Shaping a nanobody against FlhD

Our starting design is a nanobody that lies across a largely helical surface of the flagellar transcriptional regulator FlhD, touching it with all three CDR loops and a little of its framework.

The target sequence is: MSATSEMLAEINEVNLSYLLLAQRLLREDKAMGMFRMGISEELADVLANLTLAQTVKLAASNQMLCRFRFDDHALLSSLADKGRSSAVSHAHSAILMAGQPVESLR

The starting nanobody is: EVQLVESGGGLVQAGGSLRLSCVASGITYSINNMAWYRQPPGNERDWVATIMSRIILYADSVKGRFTVSRDNAKNTLYLQMNSLEPEDTATYYCWDFQRKIWGQGTLVTVSS

Numbering runs sequentially along each chain, with no antibody scheme. The binder's N32 and N33, in CDR1, rest on the target's A9. In CDR2, S53 and R54 make polar bonds to the target's E13, while M52, I55 and L57 gather around its L16. The binder's T50, framework W47 and CDR3 residue F97 meet the target's V56.

Every structure and every change in binding here is computed by a model, and none is measured. Each variant is built on the best design so far, which we call the parent.

We begin with S to R at position 30, N to W at 33, R to K at 54 and F to L at 97. The old residues respectively graze the target's M1, rest on A9, form a salt bridge with E13 and cover V56 and A60. In this variant, the predicted bond with the target is far weaker than in the parent. No reliable pose emerges. Tryptophan may be too bulky beside the target's A9, but we cannot separate the edits.

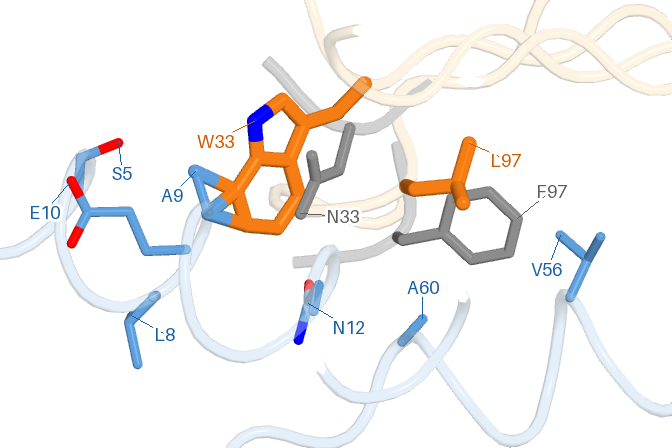
N to W at 33 and F to L at 97 are shown near the target's A9, N12, V56 and A60, with old side chains gray, new ones orange and target residues blue. Here and below, any dashes link polar atoms that lie close in one sampled model; the description keeps to bonds found in a majority of the models.

Now take S to V at position 30, where serine only brushes the target's M1. Introducing it is expected to leave binding intact, and the parent stays. Valine is just as peripheral. Elsewhere, the binder's Q98 gains a hydrogen bond to the target's N12, while R54 loses its salt bridge, among shifts that seem to balance.

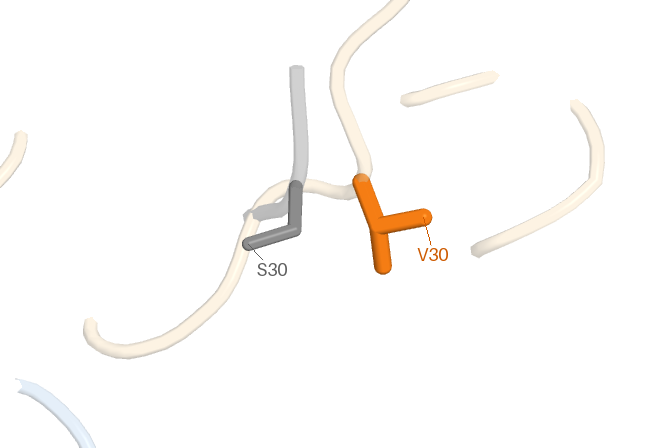
S to V at 30 is shown, with no target residue near enough to draw.

Next comes N to D at position 32, which rests on the target's A9. Judged against the parent, it confers no real change in predicted binding. Aspartate keeps the same contact, suggesting that similar shape matters more here than the added charge.

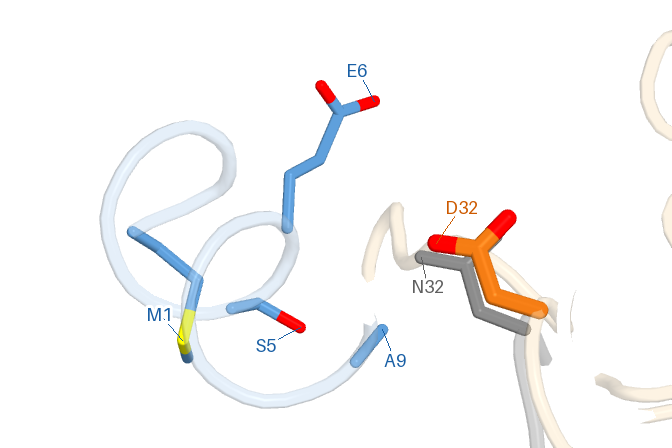
N to D at 32 is shown with the target's S5, E6 and A9.

We then combine S to R at position 30, N to L at 32, L to V at 57 and R to E at 99. The first two old residues sit by the target's M1 and A9, the third lies against L16 and L20, and the fourth has no steady partner. The modelled bond is about as strong as in the parent. The binder's L32 reaches the target's E6 as well as A9, while V57 makes only glancing contacts, so a gain may offset a loss.

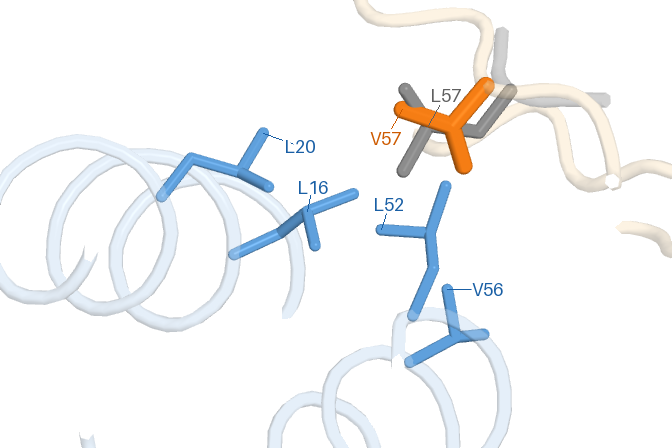
L to V at 57 is shown with the target's L16, L20, L52 and V56.

Consider R to G at position 99, where arginine makes no lasting target contact. Introducing it is predicted to leave binding intact. Glycine finds no partner either, so this side chain appears dispensable.

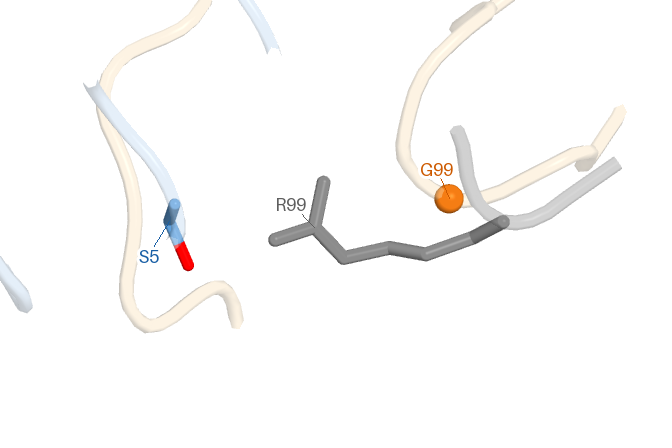
R to G at 99 is shown with the target's S5.

Here is N to Y at position 32, again replacing the asparagine on the target's A9. Judged against the parent, it confers improved predicted binding, and this variant becomes the parent. Tyrosine spans the target's E6 and A9, and its broad ring probably covers more of the helix. The gain comes even though the binder's R54 loses its salt bridge and M52 slips off the target's A59 and A60.

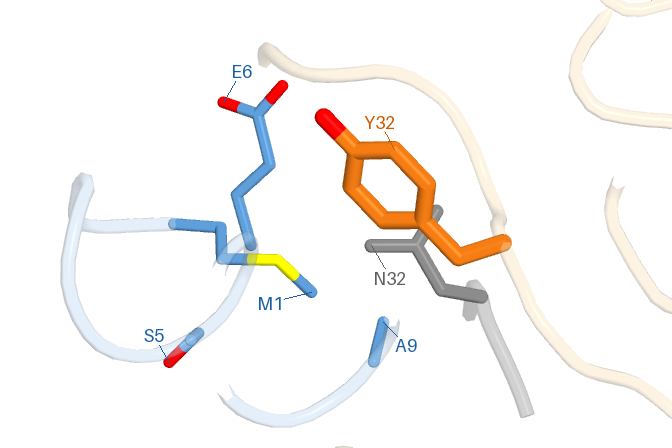
N to Y at 32 is shown with the target's S5, E6 and A9.

We turn to Y to L at position 29, which has no steady target contact. The computed bond is about as strong as in the parent, so we keep tyrosine. Leucine does reach the target's M1, but a chain end is often mobile and may offer little grip.

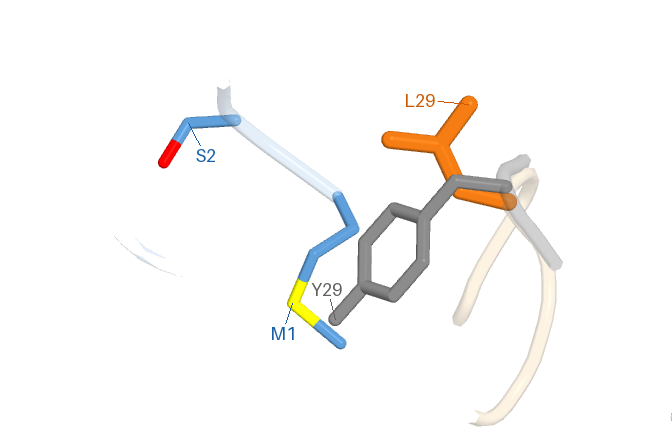
Y to L at 29 is shown with the target's M1 and S2.

In CDR3, we have Q to T at position 98, where glutamine leans on the target's A9. Introducing it is predicted to lower binding. Threonine touches the target's S5 instead, and is perhaps too short to reach A9. A new hydrogen bond from the binder's K100 to the backbone of the target's A60 does not make up the difference.

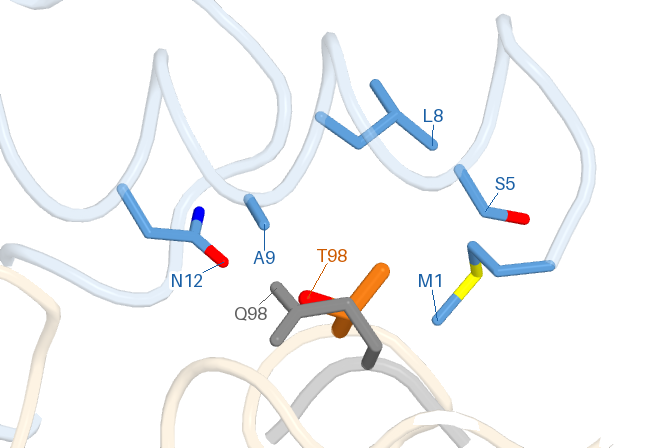
Q to T at 98 is shown with the target's S5, L8, A9 and N12.

Now comes T to P at position 50, which sits against the target's V56. Judged against the parent, it confers greatly diminished predicted binding, with no dependable pose. Proline lacks a backbone amide hydrogen and may distort the strand leading into CDR2.

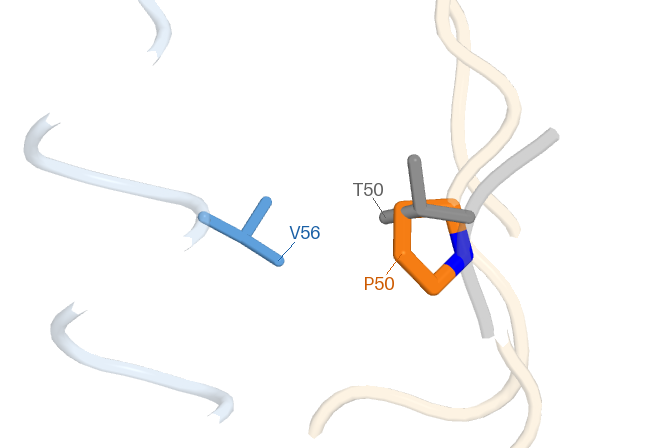
T to P at 50 is shown with the target's V56.

The next variant has Y to L at position 29, Y to H at 32, N to V at 33 and Y to L at 58. The binder's Y29 has no steady partner, Y32 covers the target's E6 and A9, N33 hydrogen bonds to the backbone of A9, and Y58 grazes L52. The predicted bond is far weaker than in the parent, and the pose is unresolved. Valine's side chain cannot make that hydrogen bond, which is one plausible cause among several.

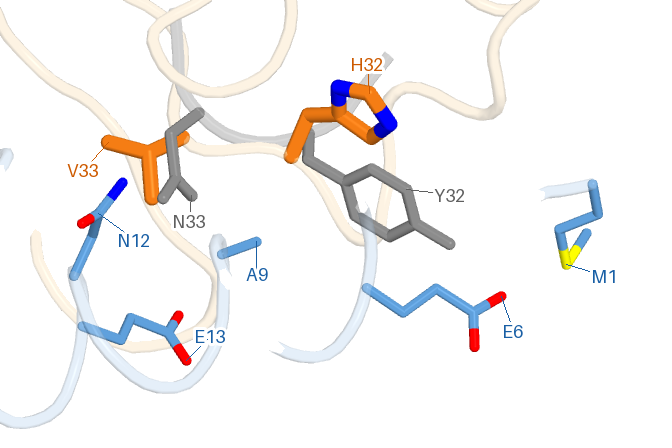
Y to H at 32 and N to V at 33 are shown with the target's E6, A9, N12 and E13.

Take T to K at position 50, the threonine against the target's V56. Introducing it is expected to lower binding sharply, and the model cannot settle on a pose. A long, charged side chain probably fits poorly against this nonpolar spot. Though perhaps for different reasons, neither lysine nor proline stands in for threonine.

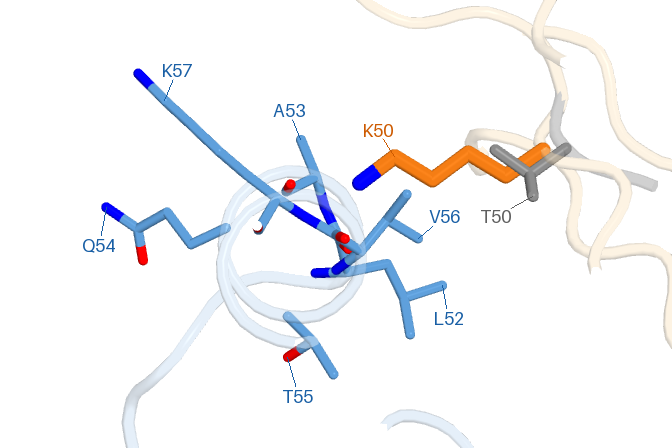
T to K at 50 is overlaid on the parent's pose, near the target's L52, A53, V56 and K57.

We now combine T to G at position 28, F to Y at 97, Q to L at 98 and R to K at 99. The binder's F97 covers the target's V56 and A60, Q98 meets A9, and the other two have no steady contacts. Judged against the parent, the set confers improved predicted binding, and all four edits carry forward. The binder's L98 nestles against the target's S5, L8 and A9, while Y97 keeps only A60 and G28 skims M1. Leucine's wider nonpolar contact is an attractive explanation, but no variant isolates it.

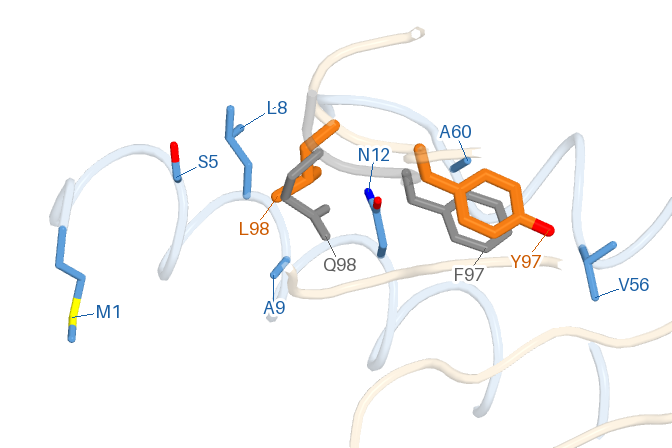
Q to L at 98 and F to Y at 97 are shown with the target's S5, L8, A9, V56 and A60.

Next are G to T at position 28, Y to N at 32, M to F at 52 and L to Q at 98. In the parent, these respectively skim the target's M1, cover S5, E6 and A9, meet N12 and L16, and lie against S5, L8 and A9. The modelled bond is far weaker than in the parent. The binder's N32 loses steady contact, and Q98 trades its packing for hydrogen bonds to the target's S5. Although F52 adds the target's A59 and A60, the lost cover at 32 and 98 may count for more.

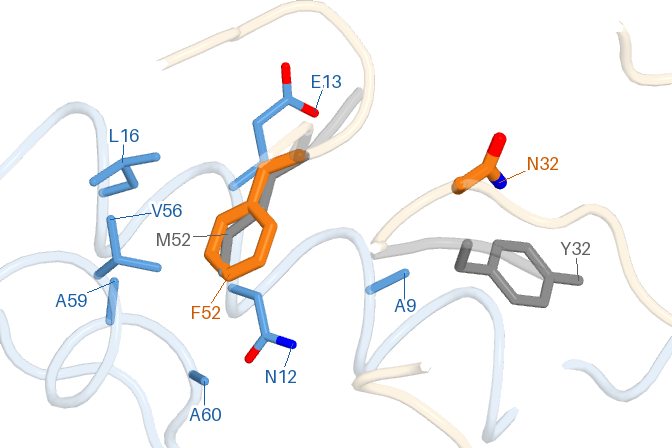
M to F at 52 and Y to N at 32 are shown with the target's A9, N12, L16, A59 and A60.

Consider Y to R at position 32, M to R at 52, I to Q at 55 and L to R at 57. The tyrosine covers the target's S5, E6 and A9, and the other three surround its L16. Introducing these edits is predicted to lower binding steeply, leaving no trustworthy pose. Crowding charged and polar groups around a leucine is likely costly, though we cannot blame any one edit.

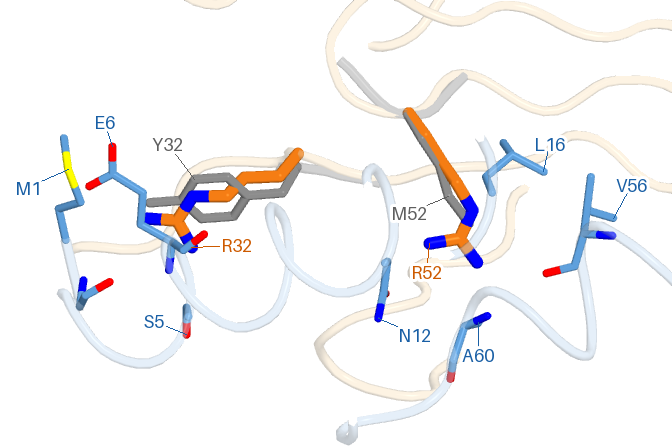
M to R at 52 and Y to R at 32 are overlaid on the parent's pose, near the target's S5, E6, N12 and L16.

Then we have S to G at position 53, where serine touches and hydrogen bonds to the target's E13. Judged against the parent, it confers improved predicted binding, giving us a new parent. Glycine hardly meets that glutamate, but the binder's R54 gains a backbone hydrogen bond to it and I55 now rests against it. The binder's M52 also regains the target's A59. Glycine's small size and flexibility may let the loop settle more closely.

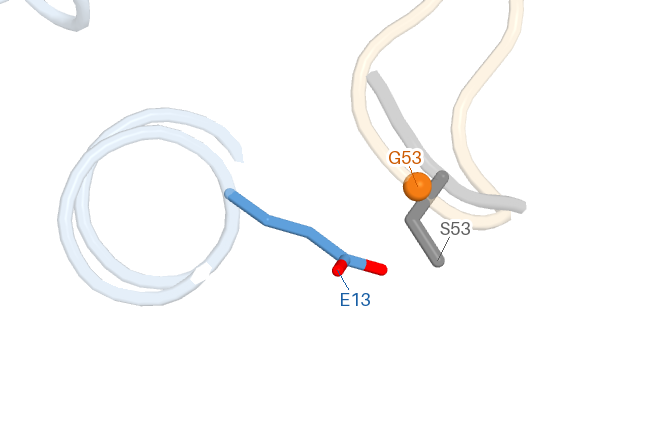
S to G at 53 is shown with the target's E13.

Now take L to V at position 57 alone, where leucine lies against the target's L16 and L20. The computed bond is about as strong as in the parent, so leucine stays. Valine contacts the target's L52 instead, apparently exchanging one nonpolar partner for another.

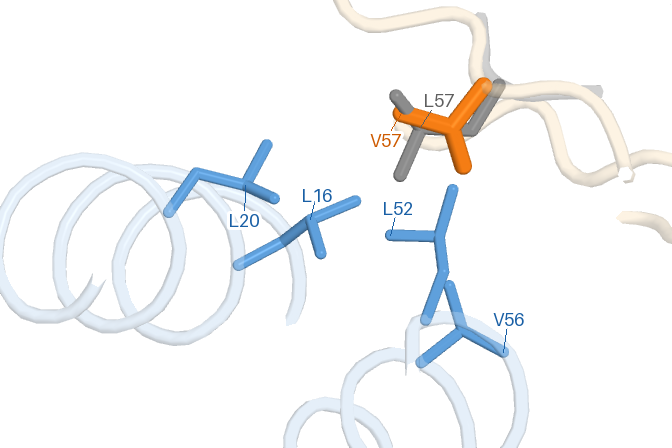
L to V at 57 is shown with the target's L16, L20, L52 and V56.

Here are Y to D at position 32, I to V at 55, Y to S at 97 and L to S at 98. The binder's Y32 and L98 cover the target's stretch from S5 to A9, I55 meets E13, L16 and S17, and Y97 meets A60. Introducing the set is expected to lower binding severely, and no credible pose remains. All four side chains shrink, probably removing too much contact surface at once.

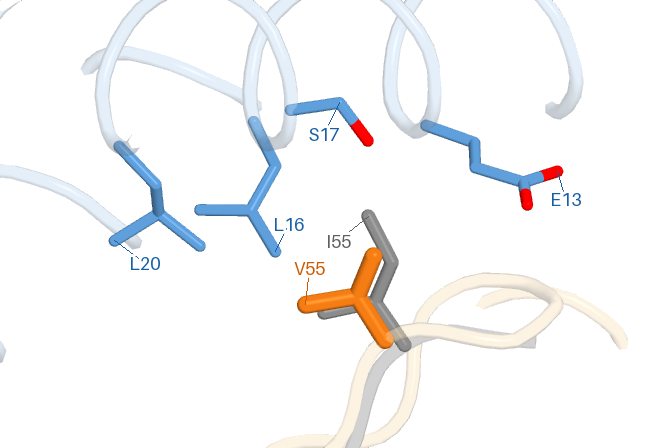
I to V at 55 is shown with the target's E13, L16, S17 and L20.

We move to M to H at position 52, where methionine bridges the target's N12, L16, A59 and A60. Judged against the parent, it confers greatly diminished predicted binding. The nanobody adopts a different pose, with histidine hydrogen bonding to the target's E13 and S17 and touching L16 and L20. A rigid, polar ring may be unable to fill the space that flexible methionine occupies.

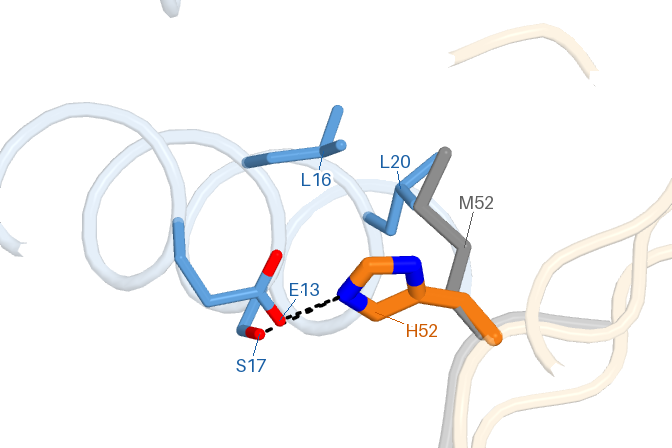
M to H at 52 is shown with the target's E13, L16, S17 and L20, the parent overlaid on the variant's pose.

Take I to L at position 55, which contacts the target's E13, L16 and S17. The predicted bond is about as strong as in the parent, so isoleucine stays. Leucine keeps all three contacts, as we might expect from a nonpolar side chain of equal size.

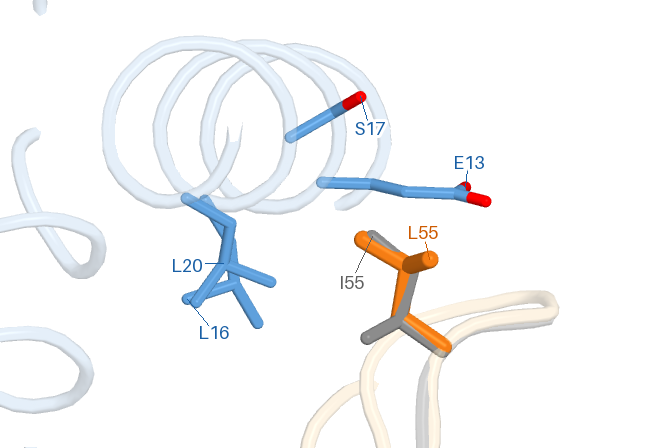
I to L at 55 is shown with the target's E13, L16, S17 and L20.

The best design overall is therefore the parent that gained glycine at 53. It carries G28, Y32, G53, Y97, L98 and K99, has a confidently modelled interface, and is predicted to bind far better than the start.

Its sequence is: EVQLVESGGGLVQAGGSLRLSCVASGIGYSIYNMAWYRQPPGNERDWVATIMGRIILYADSVKGRFTVSRDNAKNTLYLQMNSLEPEDTATYYCWDYLKKIWGQGTLVTVSS

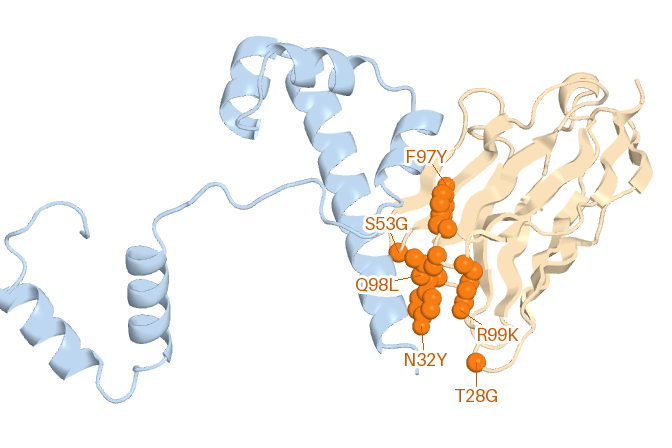
The final complex has the target in pale blue and the binder in pale orange, with side chains that differ from the start as orange spheres.

So what does this target want? The predictions favor broad cover of its helix from S5 to A9, by tyrosine at binder position 32 and probably leucine at 98. The binder's N33 hydrogen bonds to the target's A9 backbone and N12, and looks worth keeping, though it was never edited alone. Around the target's L16, they favor nonpolar side chains: methionine at 52, isoleucine or leucine at 55, and leucine or valine at 57. Glycine at 53 is preferred to serine, and a salt bridge to the target's E13 appears unnecessary.

On the patch from the target's L52 to A60, the favored design keeps the binder's untested W47, a compact threonine at 50 and an aromatic ring at 97. Binder positions 29, 30 and 99 seem to matter little. The predictions argue against proline or lysine at 50, histidine at 52, threonine at 98, and wholesale replacement of the contacting side chains with small or charged ones.